The starting design was an antibody Fv whose loops closed around Arg39 of its target, a bacterial VOC domain-containing protein.

Target sequence: MTHGLIHHIEIYVSDLNRTVHFWDWFLRELGYTPFQKWRGGQSWKIEETYLVFMQAEDRFLDIPYHRCRVGLNHLAFHASSREFVDAVTTKLKQKGITILYPDLHPFAGGDNHYAVYFEDPDRIKVELIAP

Starting design: VH: QVQLVQSGAEVKKPGSSVKVSCKASGYTFTKYDMHWVRQAPGQGLEWMGIIVNLRRAFYYNQRFKGRVTITADESTSTAYMELSSLRSEDTAVYYCARDYTKYFVIAYWGQGTLVTVSS VL: DIVMTQTPLSLSVTPGQPASISCRSSQSLVFYDGDDYLHWYLQKPGQSPQLLIYKGSNRASGVPDRFSGSGSGTDFTLKISRVEAEDVGVYYCMQDPNYVDTFGQGTKLEIK

The two are predicted to dock like this:
């Protein structure tokens, strides 16, 4: 019942099949469940918030996403504990997913900021952060 | 009763374009997706593209590299597929097809339109 | 790109005998609902394709129970328990992962 919480986010991606392969695993690790599916889009929900990925139409594929351009820099998700961040980090490595800032991990965000940073298939930066 | 009635056969020269129509009836046109599929003589089925009517989005098979344009006219419940820069290998029967609503599967097919590309 | 490979490409069957057609995809596209978005079509001579099996194993309305689909992930099979003369035509598998439909190359079924 709190005003101002994010209700949903929709993100266009370059290859929806590739995106779904990555995000279905990661979001389920966080307790998201599938929500909506249609041709060219798929979403996952946790409590009242949902995240949507959609296939960009061919005419918009000429300029790829880059996190340093105007727009989305990254997405950050809550983890319940430092142990949960560590467990997910291990699974990310087992899947061959590049961990960002490996020389600073798990404190790449600062001394009191316990997190893992990684990339999705479009190089969207993803953060999982403990309290 | 769902019906998809396509425009008649066409003969085209290489380098020209063709626009095939598909008139839909028996359902609310804007609530369902429409596919285009072709079949060269003696060959298999080849998916060309789709209009996702609910989101007004268009997706294409990359093998056509921008030669295919799908459009629709909601007022006449008619979908169109235009194929440009025609080659002899584009000789085929072209089908429109509508999904089977809750399973996201093609179930309703037009009668097909033969397009012959010859010099 | 998803590649759908059908085996065999041609099949000649004595009436009343079983037939089996295999379809293999280059990727598994099982979604959150656990369903395999793999479908089977029959194109009889001179006709538009018609749906036989949807989502791996579900028979479409009006399809005889001698047709069955099985498999999951990347490997799928269509079986006809007793082939009849009316079953002649070309059988296609098709996968619909999210927004792109990919057909197999087809299997022609003939009666000996």
């Amino acid at each position: 019942m709190t005003h101002g919480l994010i209700h949903h986010i929709e993100i266009y991606v370059s290859d929806l099949n590739r995106t779904v392969h990555f995000w279905d695993w990661f979001l389920r690790e966080l307790g998201y469940t599938p929500f909506q599916k249609w041709r060219g889009g798929q979403s996952w929900k946790i409590e009242e918030t949902y995240l949507v990925f959609m296939q960009a139409e061919d005419r918009f594929l000429d300029i790829p996403y880059h996190r340093c351009r105007v727009g989305l820099n990254h997405l950050a998700f809550h983890a319940s504990s430092r142990e949960f961040v560590d467990a997910v980090t291990t699974k990310l490595k087992q899947k061959g997913i590049t961990i960002l800032y490996p020389d600073l991990h798990p404190f790449a965000g600062g001394d009191n900021h316990y997190a893992v940073y990684f990339e999705d298939p479009d190089r969207i930066k993803v953060e999982l952060i403990a309290p | 009763q769902v019906q998809l009635v396509q425009s008649g056969a066409e003969v085209k020269k290489p380098g020209s374009s063709v626009k095939v129509s598909c008139k839909a009836s028996g359902y609310t046109f804007t609530k369902y997706d429409m596919h285009w599929v072709r079949q060269a003589p003696g060959q298999g089925l080849e998916w060309m593209g789709i209009i996702v009517n609910l989101r007004r989005a268009f997706y294409y098979n990359q093998r056509f590299k921008g030669r295919v344009t799908i459009t629709a006219d909601e007022s006449t419940s008619t979908a169109y597929m235009e194929l440009s820069s025609l080659r002899s290998e584009d000789t085929a029967v072209y089908y429109c097809a509508r999904d089977y609503t809750k399973y996201f599967v093609i179930a309703y097919w037009g009668q097909g339109t033969l397009v012959t590309v010859s010099s | 790109d998803i590649v759908m490979t059908q085996t065999p490409l041609s099949l000649s069957v004595t009436p009343g005998q079983p037939a089996s057609i295999s379809c293999r995809s280059s990727q598994s596209l099982v979604f959150y609902d656990g369903d395999d978005y793999l479908h089977w079509y029959l194109q009889k001579p001179g006709q538009s394709p018609q749906l036989l099996i949807y989502k791996g194993s579900n028979r479409a309305s009006g399809v005889p129970d001698r047709f069955s689909g099985s498999g999951s992930g990347t490997d799928f099979t269509l079986k006809i328990s007793r082939v009849e003369a009316e079953d002649v035509g070309v059988y296609y598998c098709m996968q619909d992962p999210n927004y792109v439909d990919t057909f197999g190359q087809g299997t022609k079924l003939e009666i000996k």

Every structure and binding change here came from computation, and none was observed experimentally. Binder residues carry a VH or VL label and are numbered sequentially along each chain; unlabelled residues are the target's.

Arg39, on a target loop, formed salt bridges with VL Asp96 and VL Asp101, while hydrophobic side chains lay against it. On one flank, CDR-H2 met Glu10, Gln55 and Glu57. On the other, CDR-L1 covered Lys37 and Gln42 and reached the helix bearing Val20. Each mutant was made from, and compared with, the best design so far, which we'll call the parent.

We begin with VH I50Q/VL Y37L. The isoleucine had rested against Arg39, the tyrosine against Lys37. For this mutant, predicted binding deteriorated sharply. No reliable pose emerged, so neither substitution could be singled out.

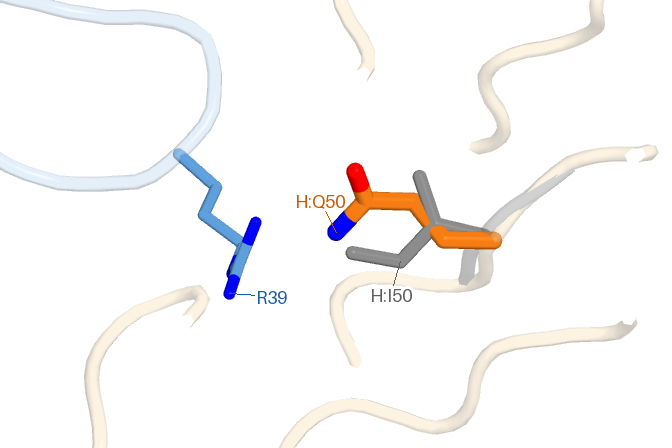
VH I50Q overlaid on the parent's pose near Arg39, with the old side chain gray, the new one orange and the target blue. Only one of the repeated predictions is pictured each time, with dashes for its possible hydrogen bonds; the discussion ignores those that don't recur across predictions.

In VH A57R/VL N98E, charges replaced an alanine touching Glu57 and an asparagine hydrogen-bonded to Asn17. Note that this pair greatly weakened predicted affinity. Arginine beside Glu57 might have suggested a salt bridge, but there was no trustworthy structure to show one.

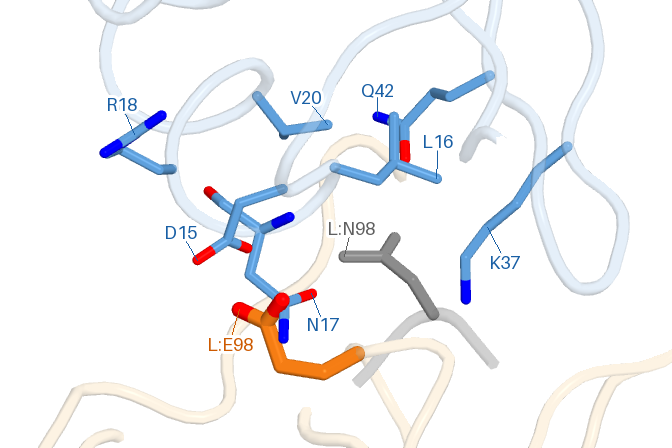
VL N98E overlaid on the parent's pose near Leu16, Asn17 and Val20.

VL Y32N/Y99F changed two tyrosines. The first had contacted Pro34, Lys37 and Gln42, its backbone bonding to Arg28; the second had touched Leu16, Arg39 and Gly40 and hydrogen-bonded to Gln55. What this did to computed binding was leave it about as it was, and the parent stayed. VL Asn32 hydrogen-bonded to Asp24 and Gln42, while VL Phe99 still lay against Gly40 and Gln55, so gains may have offset losses.

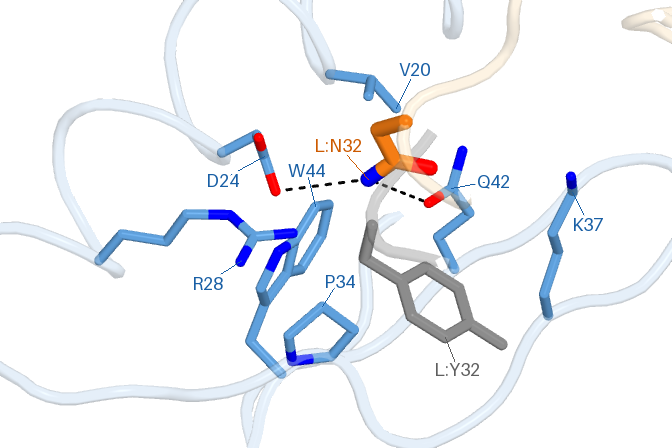
VL Y32N with Asp24, Arg28, Pro34 and Gln42.

VH A57K/VL F31Y revisited the alanine beside Glu57 and added a hydroxyl to the ring contacting Val20, Lys37 and Gln42. It left the Fv a much weaker binder by prediction, with no dependable pose. Both mutants with a long cation at VH 57 had now fared badly, suggesting a poor fit, though neither isolated it.

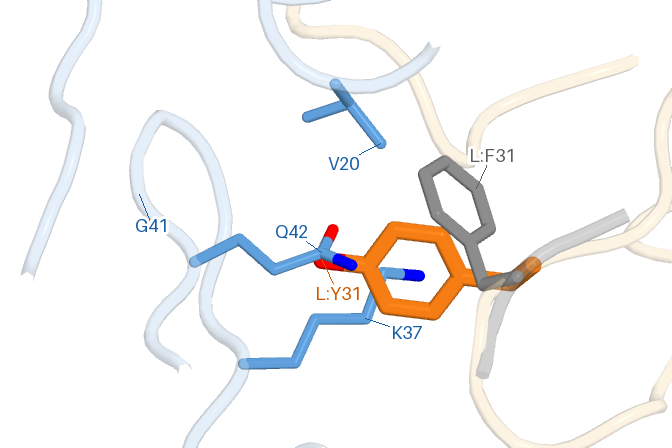
VL F31Y superimposed on the parent beside Val20, Lys37 and Gln42.

VH V52Y/VL F31Q enlarged a valine touching Arg39 and exchanged that same CDR-L1 ring for an amide. For this pair, modelled binding fell steeply. The complex could not be placed with confidence; crowding at Arg39 and loss of the ring's packing were both possible causes.

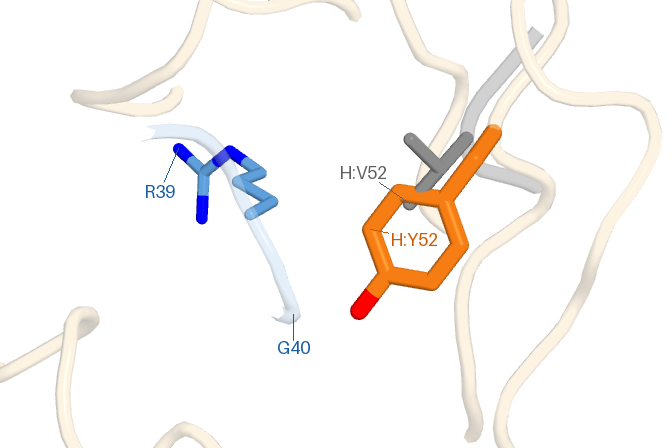
VH V52Y superimposed on the parent beside Arg39 and Gly40.

VH Y59M/VL Y99R replaced two tyrosines that each lay against Gly40 and hydrogen-bonded to Gln55, the VH one to its backbone. Here we note a large drop in predicted affinity. No convincing pose remained, perhaps because both rings around Gln55 had gone at once.

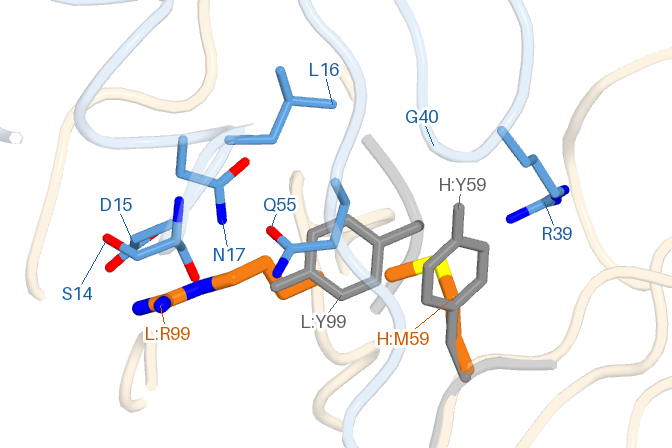
VH Y59M/VL Y99R overlaid on the parent's pose around Arg39, Gly40 and Gln55.

In CDR-H3, VH D99L/F104T altered an aspartate that only grazed Arg39 and a phenylalanine that contacted Trp38 and Arg39, bonding to the latter through its own backbone. What the pair did to predicted binding was weaken it severely. The geometry was unresolved, though removing a negative charge near Arg39 may have contributed.

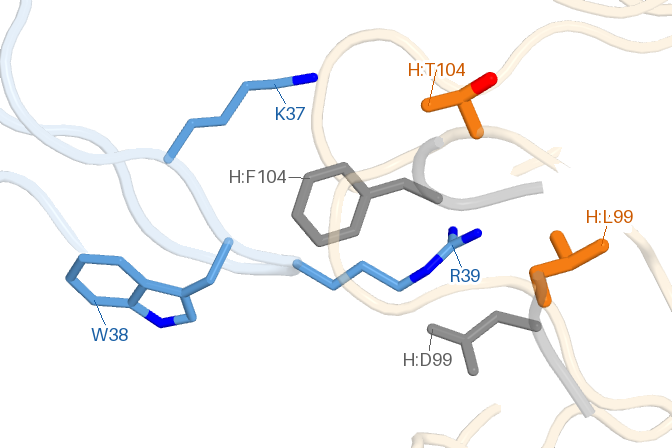
VH D99L/F104T laid over the parent near Lys37, Trp38 and Arg39.

VL Y32V/N98W shrank the tyrosine over Pro34, Lys37 and Gln42 and enlarged the asparagine bonded to Asn17. This left the Fv a stronger predicted binder, and it became the parent. VL Val32 kept the backbone bond to Arg28 and touched Asp24, Pro34 and Gln42, while VL Trp98 spread across Leu16, Val20, Lys37 and Gln42. Covering the helix's hydrophobic side chains with an indole plausibly helped, although the valine's share was unknown.

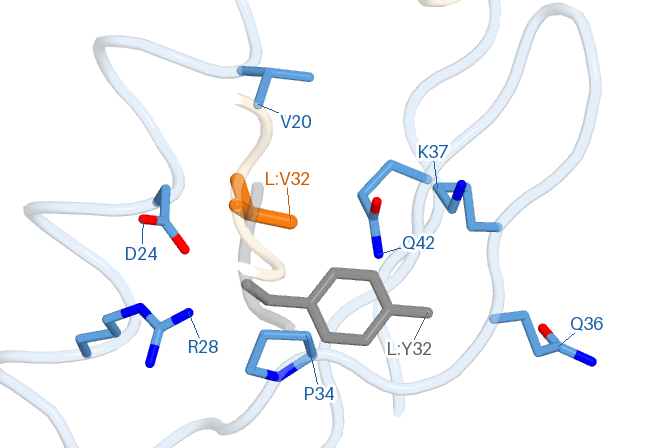
VL Y32V among Asp24, Arg28, Pro34 and Gln42.

VH A57L/VL V100R changed the alanine at Glu57 and a valine with no lasting target contact. For this mutant, expected binding persisted essentially unchanged, and it was set aside. VH Leu57 reached Tyr12 and VL Arg100 paired with Asp58, but VL Val32 let go of Arg28 and Pro34, possibly cancelling those gains.

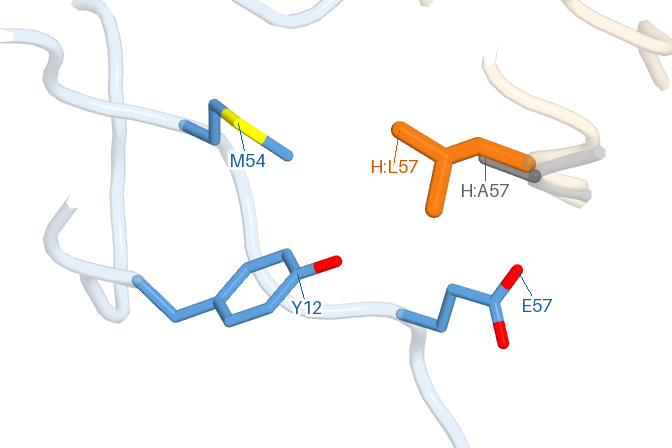
VH A57L with Tyr12, Met54 and Glu57.

VH Y32H/A57L/F104Q combined the same substitution beside Glu57 with changes to a CDR-H1 tyrosine lacking steady contacts and to the phenylalanine, which now lay on Lys37 and Trp38. Note that computed affinity improved, and all three were carried forward. VH Leu57 again spanned Tyr12 and Glu57, VH His32 stayed unengaged, and VH Gln104 merely brushed the target. Elsewhere, VH Phe58 settled against Glu57 and the VL Pro97 backbone bonded to Lys37. Closer CDR-H2 packing may have helped, but no substitution was tested alone.

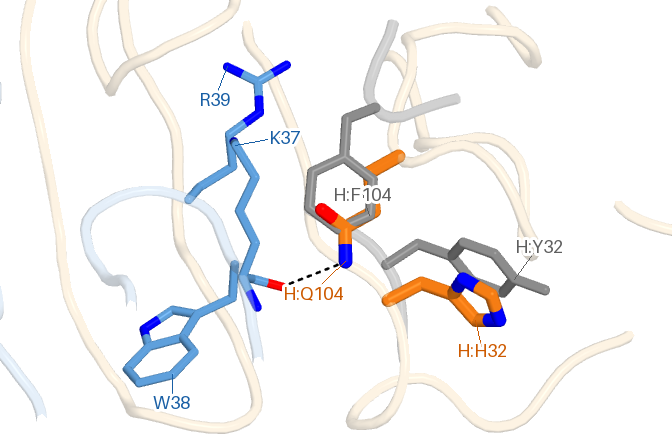
VH Y32H/F104Q with Lys37, Trp38 and Arg39.

Next came VH F58Y/Y59Q. The phenylalanine had held Glu57 by packing and a backbone hydrogen bond; the tyrosine had covered Gly40 and Gln55. What this did to modelled binding was weaken it drastically, leaving no credible pose. A second large loss involving VH Tyr59 suggested that its ring mattered.

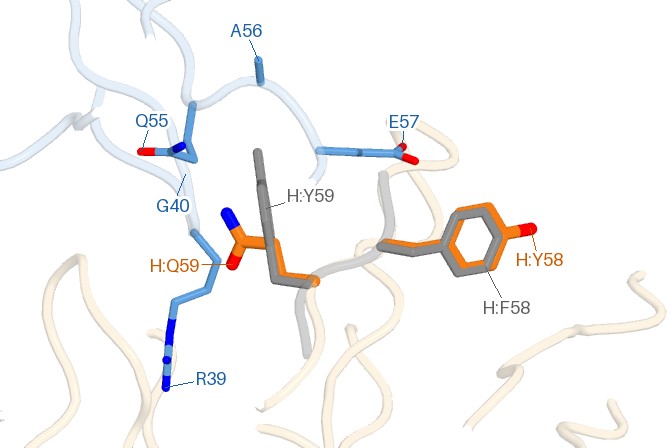
VH F58Y/Y59Q laid over the parent near Gly40, Gln55 and Glu57.

VL F31L/Y37R removed two rings from Lys37, the first also touching Val20 and Gln42. It left the Fv a weaker binder in the prediction. VL Leu31 retained only Lys37, VL Arg37 found no stable partner, and neighbouring hydrogen bonds to Lys37 and Gln55 disappeared. Lost packing and repulsion between arginine and the target's lysine were both plausible reasons.

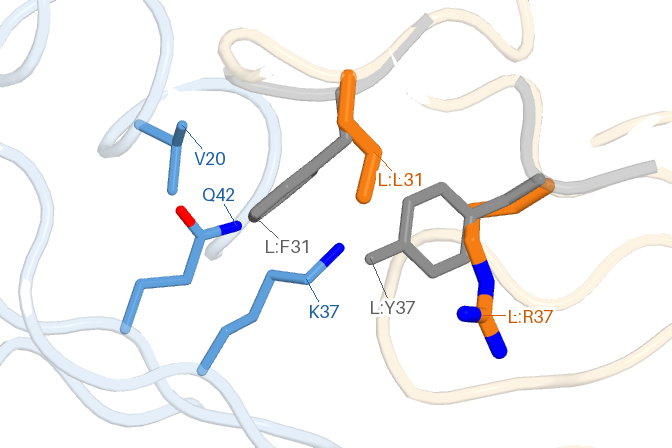
VL F31L/Y37R beside Val20, Lys37 and Gln42.

VH F58T/VL F31H/VL Y99V replaced three rings: one at Glu57, one over Val20, Lys37 and Gln42, and one against Leu16 and Gln55. For this mutant, predicted binding held roughly steady, and the parent was retained. VH Thr58 kept the backbone bond to Glu57 and added a side-chain bond, VL His31 hydrogen-bonded to Gln42, and VL Val99 still touched Gln55. With VL Asp33 also forming a salt bridge to Lys37, polar contacts seemingly compensated for lost packing.

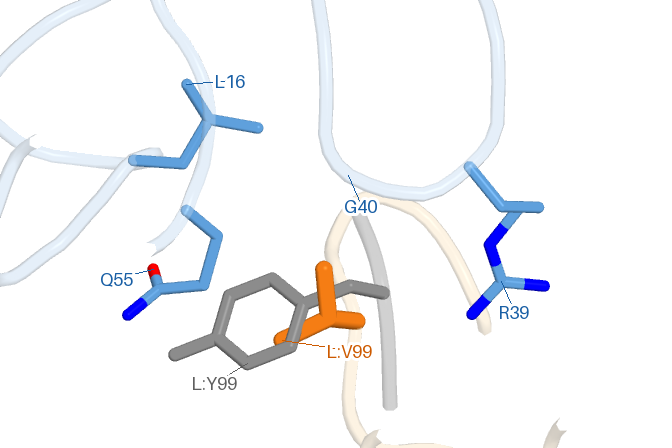
VL Y99V with Leu16, Arg39, Gly40 and Gln55.

VH V52Y/VL D96Q changed two partners of Arg39, the valine against it and an aspartate salt-bridged to it. The result to note was a far weaker computed affinity. VH Tyr52 contacted Trp38 and bonded to the backbone of Arg39 and Gly40, yet VL Gln96 offered only packing. VH Ile50 also lost Arg39, VH Leu57 lost Tyr12, and VH Phe58 stopped packing against Glu57. The bulky tyrosine may have displaced its neighbours, which would fit its earlier poor showing.

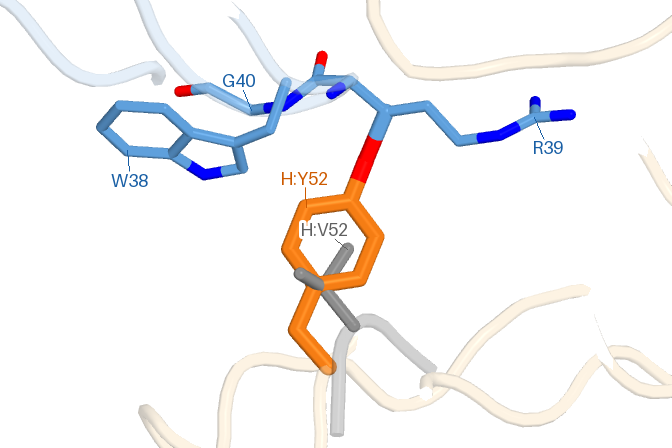
VH V52Y with Trp38, Arg39 and Gly40.

VH R55L/VH L57F/VL D96W replaced the arginine that paired with Glu10 and leaned on Trp38, the leucine at Tyr12 and Glu57, and the same aspartate at Arg39. What they did to expected binding was reduce it greatly. No secure pose was found; losing two salt bridges while adding bulk was a possible explanation.

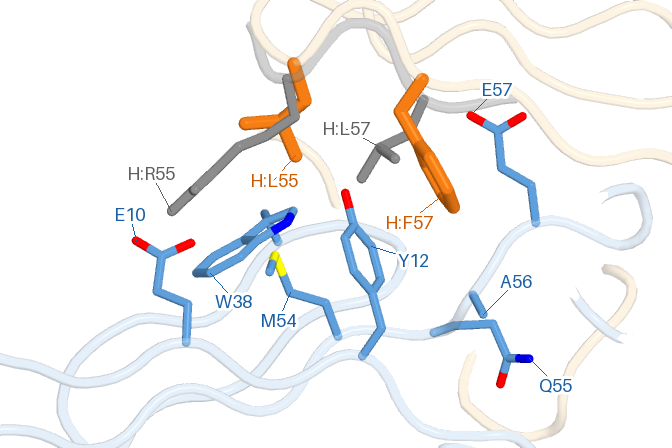
VH R55L/L57F superimposed on the parent near Glu10, Tyr12, Trp38 and Glu57.

VH R55E/VH L57F/VL F31W reversed the charge facing Glu10 and enlarged the residues at Tyr12 and Lys37. This left the Fv a far weaker predicted binder, without a well-defined pose. Glutamate would probably repel Glu10, though either larger ring might also have fitted poorly.

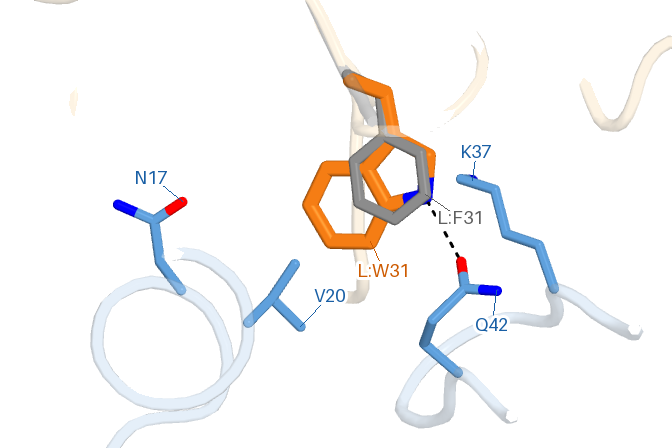
VL F31W overlaid on the parent's pose near Val20, Lys37 and Gln42.

VL F31H/P97L changed the ring over Val20, Lys37 and Gln42, along with the proline whose backbone bonded to Lys37. For this mutant, predicted binding improved, and both substitutions were kept. VL His31 touched Lys37 and hydrogen-bonded to Gln42, while VL Leu97 made no consistent contact. VL Tyr37 gained a hydrogen bond to Lys37, as did the VL Trp98 backbone to Arg39, but the VL Asp96 salt bridge and bonds to Asn17 and Gln55 were lost. The same gains had accompanied VL His31 earlier without net benefit, so contacts alone did not explain the improvement.

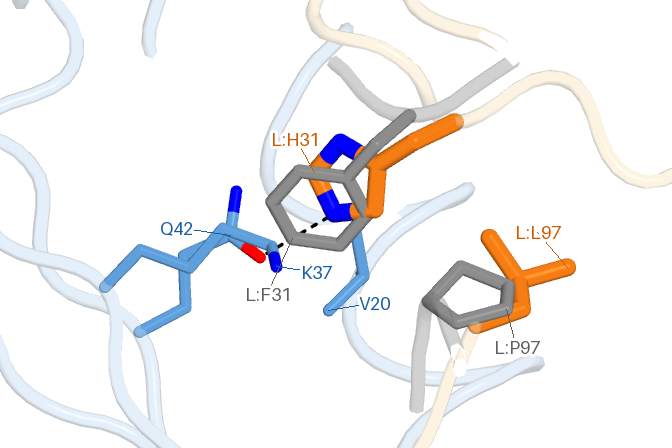
VL F31H/P97L with Val20, Lys37 and Gln42.

That mutant was the best overall, carrying VH Y32H/A57L/F104Q and VL F31H/Y32V/P97L/N98W. It was predicted to bind far better than the start, with moderate confidence in its interface.

Final design: VH: QVQLVQSGAEVKKPGSSVKVSCKASGYTFTKHDMHWVRQAPGQGLEWMGIIVNLRRLFYYNQRFKGRVTITADESTSTAYMELSSLRSEDTAVYYCARDYTKYQVIAYWGQGTLVTVSS VL: DIVMTQTPLSLSVTPGQPASISCRSSQSLVHVDGDDYLHWYLQKPGQSPQLLIYKGSNRASGVPDRFSGSGSGTDFTLKISRVEAEDVGVYYCMQDLWYVDTFGQGTKLEIK

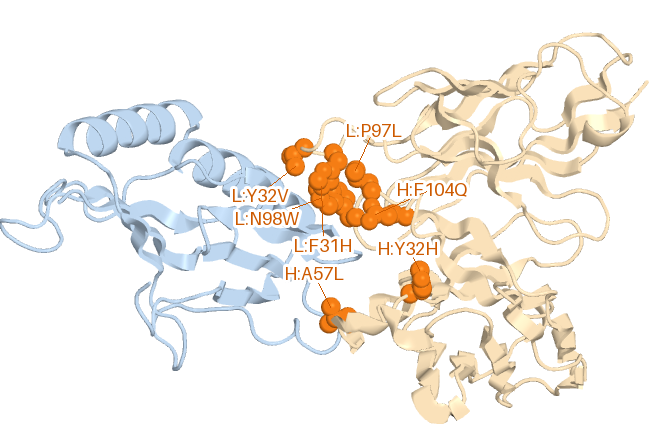
The whole final complex, with the target pale blue, the binder pale orange and the substituted side chains as orange spheres.

So what did this target want? Substitutions always came in groups, so these lessons are inferences. The predictions favored holding Arg39 with compact hydrophobic residues at VH 50 and 52 and a carboxylate at VL 101. Along CDR-H2, they favored arginine at VH 55 for Glu10, leucine at VH 57 for Tyr12, a backbone bond from VH 58 to Glu57, and tyrosine at VH 59 for Gly40 and Gln55. On the other flank, they favored tryptophan at VL 98 and valine at VL 32 against the helix, with VL His31 and VL Tyr37 hydrogen-bonding to Gln42 and Lys37.

Rings at VH 58, VH 104 and VL 99 appeared replaceable in some combinations. The predictions disfavored combinations that put tyrosine at VH 52, a cation or phenylalanine at VH 57, or arginine at VL 37, and those that replaced VH Arg55, VH Tyr59 or the aspartates near Arg39, VL Asp96 and VH Asp99.